Substitutions in a nanobody against a bacterial pyridoxamine 5'-phosphate oxidase domain protein

The target is a bacterial pyridoxamine 5'-phosphate oxidase N-terminal domain-containing protein.

Target sequence: MVVLPEQVCKAWDNRKDAVVFSTADVNGVPNSIYVKSVSRYSESLIVIVDNYFHKTRKNILAGGKASILFITNEGKSYQLKGSVRYLQSGEIYDDMKRWNPSRHPGHAAACLEVEEVYSGSERIA

Starting nanobody, numbered sequentially rather than by an antibody scheme: EVQLLESGGGLVQPGGSLRLSCAASGFTVSSYLMSWVRQAPGKGPEWVSGILPITGSAYYADSVKGRFTISRDNSKNTLYLQMNSLRAEDTAVYYCARSLLFGVPDAIAYRGQGTLVTVSS

Backbone model:
């Protein structure tokens, strides 16, 4: 688990629109989705809400690695890679239910614990 | 530069109250997972309380539930711990921390120097 550089925490606050959340199955086949229900909880923890996951949920439960790709309003891209914990109860899950729009089911909190950070193609943490 | 400065500790009798403060600089407290962690003499660190970013939801260790209240004042960039009904076992150095994981006393990005709370007759 790594600490997000300060520039990346600031970039997260300036992200443009949805992020791309990517997972892989046991054979390495990727699945990517756009997600708006996402929050940064710390310098090492991003929470993505499982509102309508399908293949993404299967990939998470199988224990694969995942990534978040986001772009800032100025067009600069960042990628966060790591492991995912799938929470259906507890404090993070309960907190997620408070900010996730009530019209969405909020089945779980997918907690990305960040292991690698990229600015464009360059690893910066 | 990230800095956390705890204050408000002291000597208090059992059943008394204290309010700890943590003045933060170099970052915005409401954007981070903030915790109070304590360390009693000769013991390992213990997670006491945490406040989640954005919503400000607060959580507590079982040993302090109902007696302690964590809060933050975003206009002053300050974290607080209100401690009521204090007991001898609450005696410890209390640290304000910017945490990496919820409820994990060792998963800390930054902490201050701490403030001593002594509960004694």
């Amino acid at each position: 688990m790594v600490v997000l550089p300060e520039q990346v925490c600031k970039a997260w606050d300036n992200r443009k629109d949805a992020v791309v959340f990517s997972t892989a199955d046991v054979n390495g086949v990727p699945n990517s989705i756009y997600v708006k229900s996402v929050s940064r909880y710390s310098e090492s923890l991003i929470v993505i809400v499982d509102n309508y996951f399908h293949k993404t949920r299967k990939n998470i439960l199988a224990g694969g690695k995942a990534s978040i790709l986001f772009i800032t309003n100025e067009g600069k891209s960042y990628q966060l890679k790591g492991s995912v914990r799938y929470l259906q109860s507890g404090e993070i899950y309960d907190d997620m239910k408070r900010w996730n729009p009530s019209r969405h089911p909020g089945h779980a909190a997918a907690c990305l614990e960040v292991e690698e950070v990229y600015s464009g193609s360059e690893r910066i943490a | 530069e990230v800095q956390l400065l705890e204050s408000g500790g002291g000597l208090v009798q059992p059943g008394g109250s204290l309010r700890l403060s943590c003045a933060a600089s170099g970052f915005t407290v409401s954007s981070y997972l903030m915790s109070w962690v304590r360390q009693a003499p000769g013991k390992g660190p213990e997670w006491v309380s945490g406040i989640l970013p954005i919503t400000g939801s607060a959580y507590y260790a079982d040993s302090v539930k109902g007696r302690f209240t964590i809060s933050r004042d975003n206009s002053k960039n300050t974290l607080y711990l209100q401690m009521n009904s204090l007991r001898a076992e609450d005696t410890a150095v209390y640290y304000c921390a910017r945490s990496l994981l919820f409820g994990v006393p060792d998963a800390i990005a930054y902490r201050g120097q701490g403030t001593l709370v002594t509960v004694s007759s």

Nothing here is measured at the bench: every structure and every outcome is a computed prediction.

Trial 1 makes I54R in CDR2. For binding to the target, it is predicted to be detrimental. Binder I54 has no steady target contact to lose, and the arginine variant cannot be placed reliably on the target, so the contacts do not explain the drop. The starting design stays.

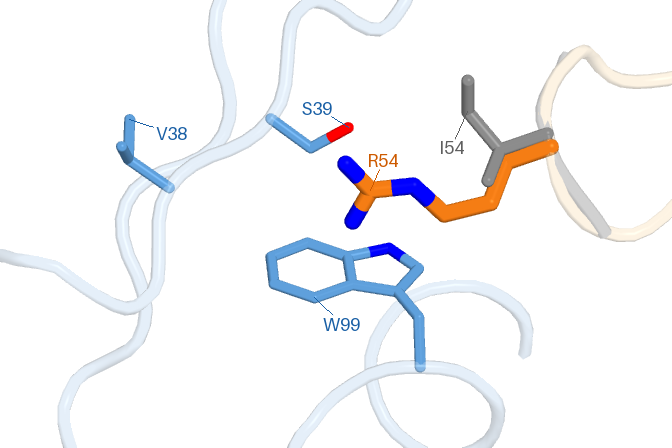
I54R near target V38, S39 and W99, with the old side chain gray, the new one orange and target residues blue. Only one of the repeated predictions is pictured each time, with dashes for its possible hydrogen bonds; the description keeps to bonds found in a majority of the models.

Trial 2 is S31R/Y32M in CDR1, and its predicted effect on binding is neutral. Binder S31 only grazes target R40, whereas R31 forms a salt bridge with target D13 but brings its positive charge close to that of R40. Binder Y32 rests against target E43, which M32 hardly reaches. The new bridge may be offset by repulsion and lost packing. Neither substitution is kept.

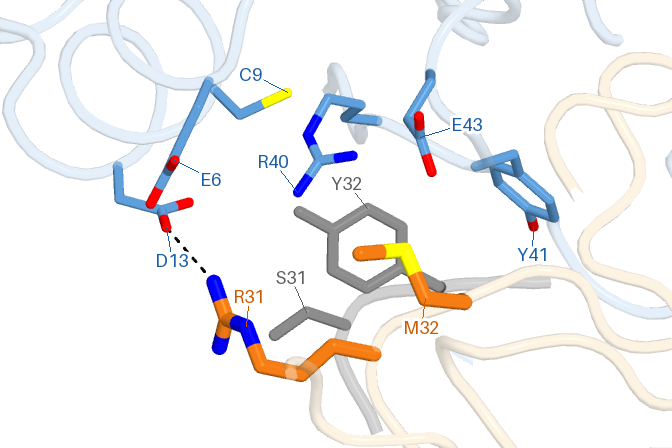
S31R/Y32M with target E6, C9, D13, R40, Y41 and E43.

Trial 3, I54R/F102W, amounts to a predicted improvement. Binder R54 now hydrogen-bonds to target S39. In CDR3, F102 lies against target E91, and the larger W102 reaches target I92 as well. Binder S57 also gains packing against target D95. Since I54R alone does worse, the tryptophan appears to help when arginine is present, though whether the arginine itself adds anything is unknown. Both are carried forward in the best design so far.

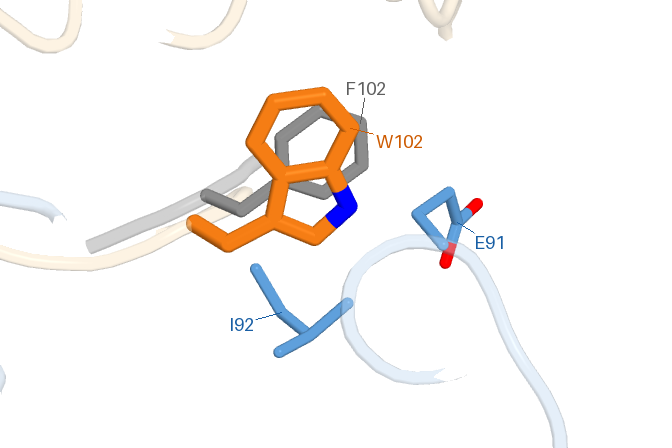
F102W with target E91 and I92.

Trial 4 makes R54W/T55Y in CDR2. For binding, the pair is predicted to be strongly detrimental. It removes the binder arginine that bonds to target S39, along with T55, which hydrogen-bonds to target D95, fits against D95 and R98 on the same helix, and makes a backbone hydrogen bond with that R98. The variant has no dependable modelled position. Two bulky rings may crowd the loop, but their effects are not separated here. Both are dropped.

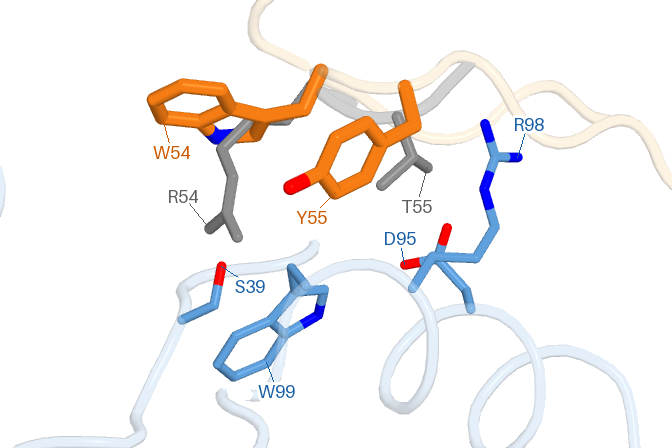
R54W/T55Y laid onto the earlier design's pose, with target S39, D95, R98 and W99.

Trial 5 is R54W alone, and its predicted effect on binding is very unfavorable. With binder T55 intact, the complex is still uncertain, so this substitution is enough for a large loss. A rigid indole may not fit where the flexible arginine reaches target S39. Binder R54 stays.

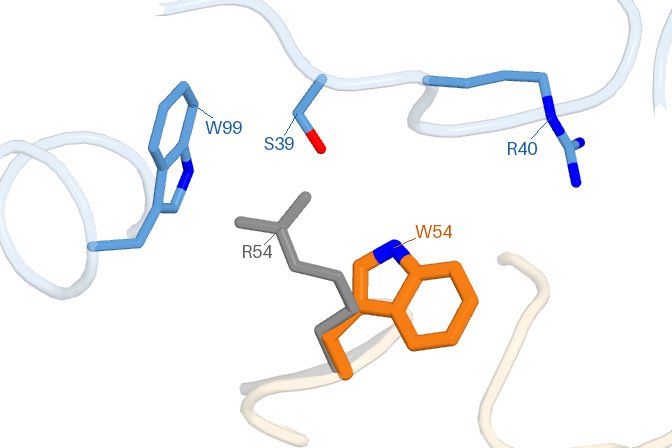
R54W laid onto the earlier design's pose, with target S39, R40 and W99.

Trial 6, Y32G in CDR1, comes out as a large predicted setback. Glycine removes the ring that lies against target E43 and frees the backbone, and no reliable arrangement emerges. Methionine is tolerated here alongside S31R, so the position may need a substantial side chain more than tyrosine specifically. Binder Y32 stays.

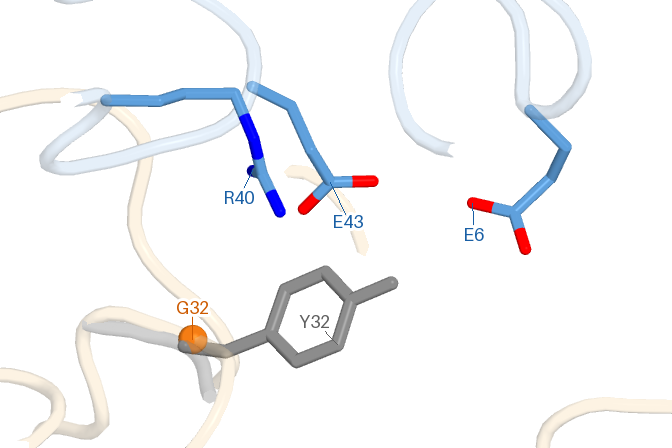
Y32G laid onto the earlier design's pose, with target E6, R40 and E43.

Trial 7 makes S57D/L100F. For binding to the target, this is computed to be strongly detrimental. In CDR2, S57 hydrogen-bonds to target D95 and R98. In CDR3, L100 nestles among target M1, V3, E43 and S44, with a backbone hydrogen bond to target S42. The variant's contacts are uncertain. Aspartate could be repelled by D95, or phenylalanine could fit the leucine's site poorly, and neither can be singled out. Both are dropped.

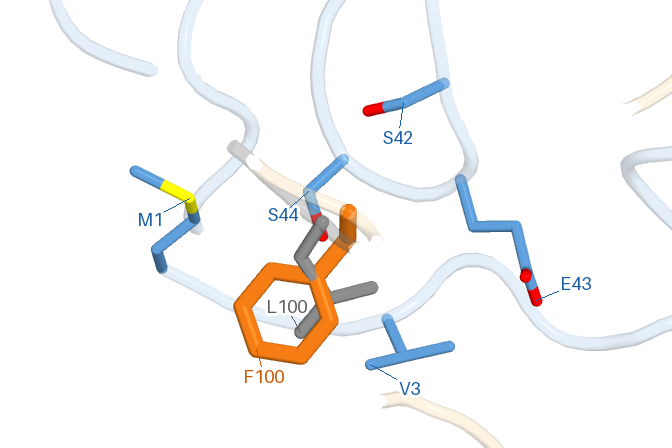
L100F with target M1, V3, S42, E43 and S44.

Trial 8 is T55Y/S99E, and its expected effect on binding is very unfavorable. Tyrosine replaces the compact binder threonine bonded to target D95. In CDR3, S99 only brushes target S42, and glutamate adds a negative charge facing an already acidic surface. Either could be responsible, and there is no trustworthy complex to inspect. Neither is kept.

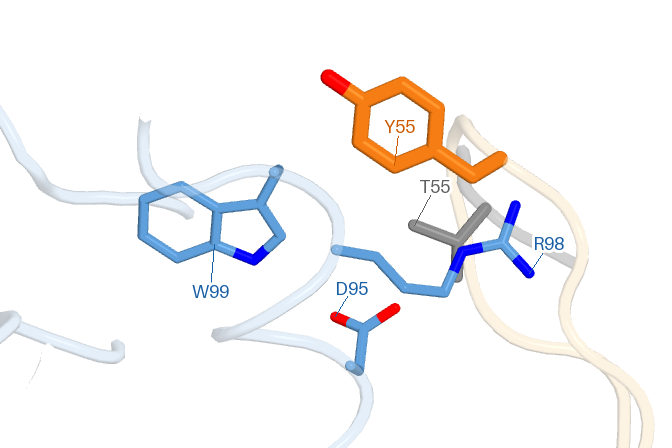
T55Y with target D95, R98 and W99.

Trial 9, S57Q, is a predicted setback. Binder Q57 still hydrogen-bonds to target R98 and also lies against it, but loses the serine's hydrogen bond and packing with target D95. The short hydroxyl side chain seems better sized for this spot on the helix than a longer amide. S57 stays.

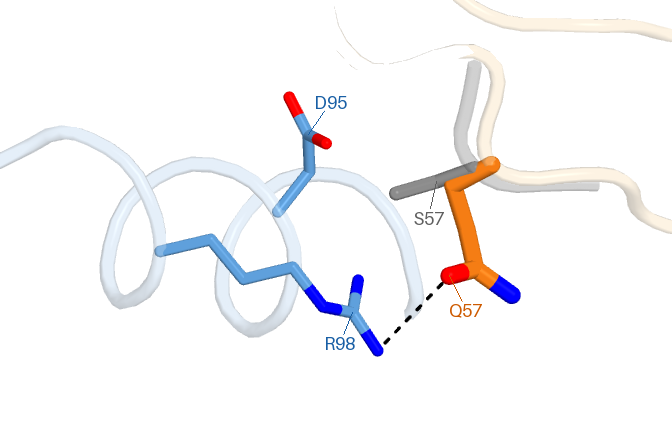
S57Q with target D95 and R98.

Trial 10 makes T55D. For binding, it is predicted to be strongly detrimental. The threonine that hydrogen-bonds to target D95 gives way to a carboxylate, and the binder finds no settled position. Aspartate normally cannot donate a side-chain hydrogen bond and probably repels D95, despite the positive target R98 nearby. Binder T55 stays.

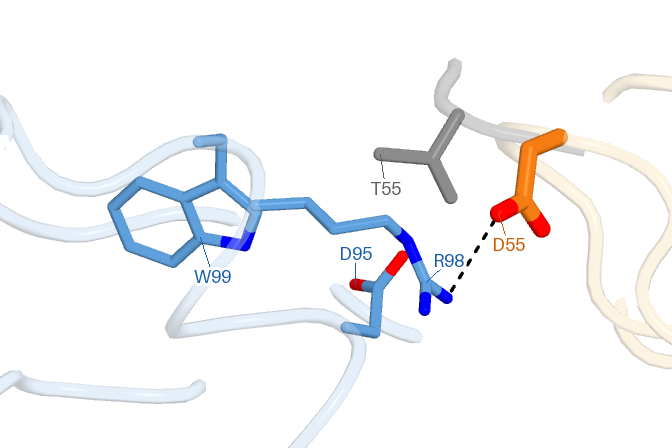
T55D with target D95, R98 and W99.

Trial 11 is W102L, and its predicted effect on binding is favorable. Binder L102 keeps the contact with target E91 but gives up target I92. Elsewhere, binder Y32 gains packing with target C9, binder T55 with target W99, and binder Y59 hydrogen-bonds to target R98. Binder S57 loses its contacts with target D95, and binder L100 leaves target M1. The smaller side chain may let the whole interface settle differently, although this mixed exchange gives no clear cause. L102 joins R54 in the best design so far.

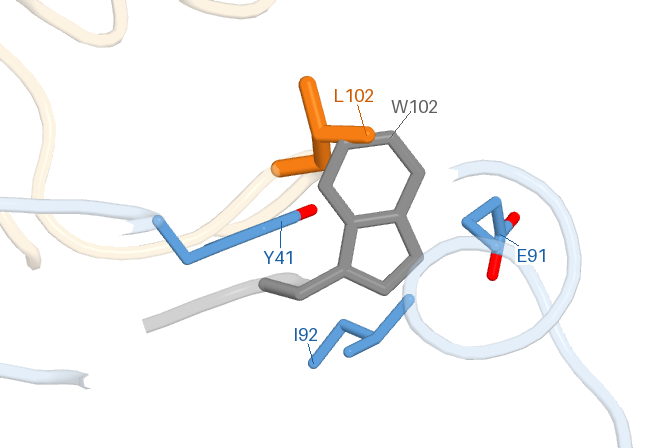
W102L with target Y41, E91 and I92.

Trial 12, S99Q, is a neutral change in the prediction. Serine and glutamine both only skim target S42, so the extra length apparently finds nothing useful to hold. Binder S99 stays.

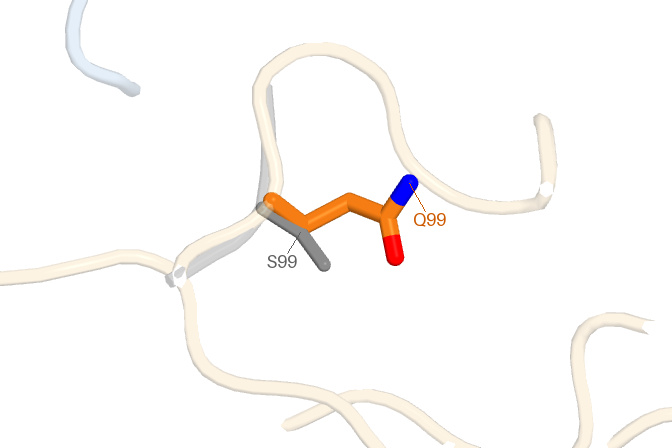
S99Q, with no target residue close enough to be drawn.

Trial 13 makes R54E/S57E. For binding to the target, the pair is modelled as strongly detrimental. In the best design so far, binder R54 hydrogen-bonds to target S39 and leans on target W99, while binder S57 hydrogen-bonds to target R98. The variant cannot be positioned with confidence. Two new carboxylates in the loop facing target D95 plausibly bring repulsion, though neither is tested alone. Both are dropped.

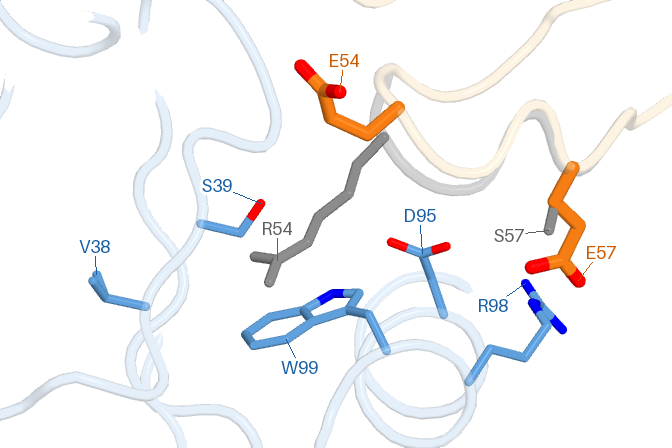
R54E/S57E laid onto the earlier design's pose, with target V38, S39, D95, R98 and W99.

Trial 14 is L102Y, and its predicted effect on binding is unfavorable. Tyrosine keeps the packing against target E91 and adds a hydrogen bond to it. Binder S57 regains its bond to target D95, binder Y59 trades its bond to target R98 for one to the E91 backbone, and binder Y32 loses target C9. The added hydrogen bonds do not make a better design. As with tryptophan, a ring may simply seat the loop less well than leucine does. L102 stays.

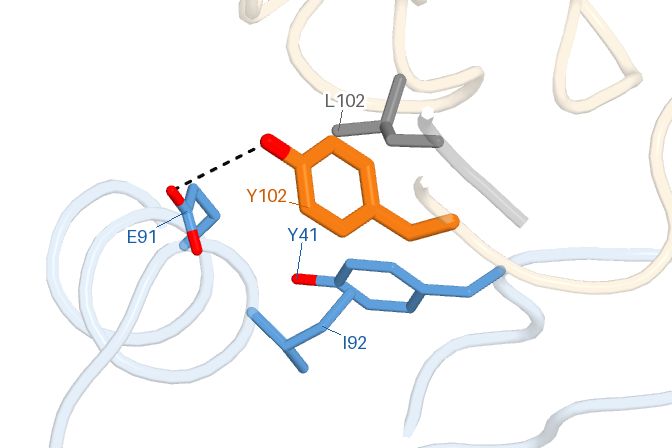
L102Y with target Y41, E91 and I92.

Trial 15, L52F in CDR2, is a predicted improvement. Binder L52 touches target Y41 and D95, and F52 keeps both while extending to target E91 and I92. Binder S57 recovers its hydrogen bond to target D95, and binder Y59 loses its bond to target R98. The broader ring likely fills more of the space between the target's Y41 strand and the neighboring helix. F52 is kept.

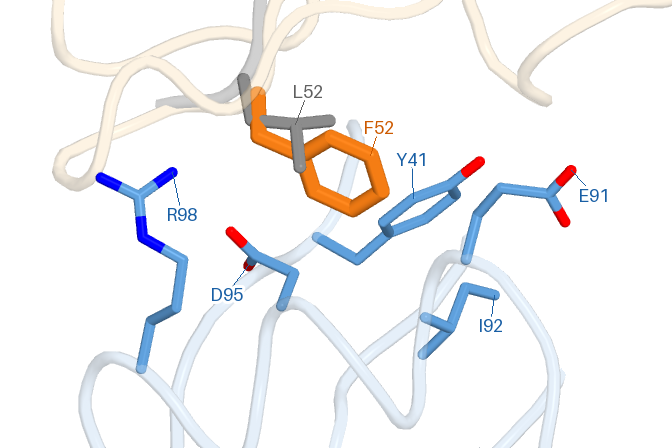
L52F with target Y41, E91, I92, D95 and R98.

The best design overall is L52F/I54R/F102L relative to the start. It is predicted to be a far better binder than the starting nanobody, and its interface is modelled with confidence.

Final sequence: EVQLLESGGGLVQPGGSLRLSCAASGFTVSSYLMSWVRQAPGKGPEWVSGIFPRTGSAYYADSVKGRFTISRDNSKNTLYLQMNSLRAEDTAVYYCARSLLLGVPDAIAYRGQGTLVTVSS

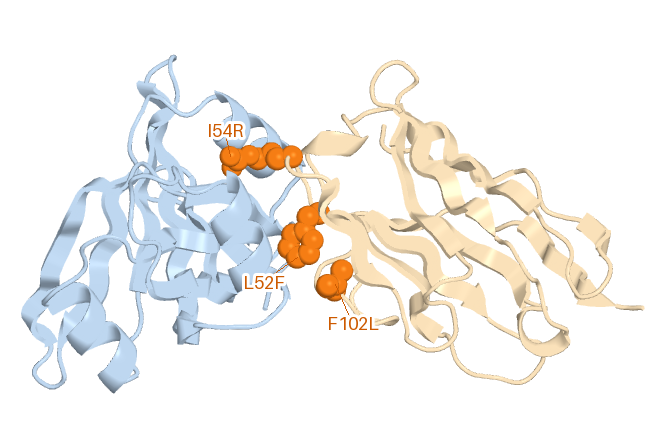
The whole final complex, with the target pale blue, the binder pale orange and the side chains of L52F/I54R/F102L as orange spheres.

The predictions favor a binder that covers target Y41 and the helix from E91 to W99 with hydrophobic packing and short polar side chains. On the binder, that means aromatic F52 against both strand and helix, L33 and P53 on target Y41, and leucine rather than an aromatic ring at 102. The small hydroxyl residues T55 and S57 suit the hydrogen bonds to target D95 and, for S57, target R98. Binder R54 reaches target S39 and W99, but appears in improved designs only alongside a change at 102.

Around target E43, the favored design keeps a substantial side chain at binder 32, leucine at 100, and the binder's own R98, which forms salt bridges with target E6 and E43. Binder 99 contributes little contact and accepts serine or glutamine. The predictions disfavor tryptophan at 54, glycine at 32, aspartate at 55 and glutamine at 57. Every variant that adds an acidic residue, at 54, 55, 57 or 99, fares far worse, as do both carrying T55Y, although among these only T55D is tested on its own.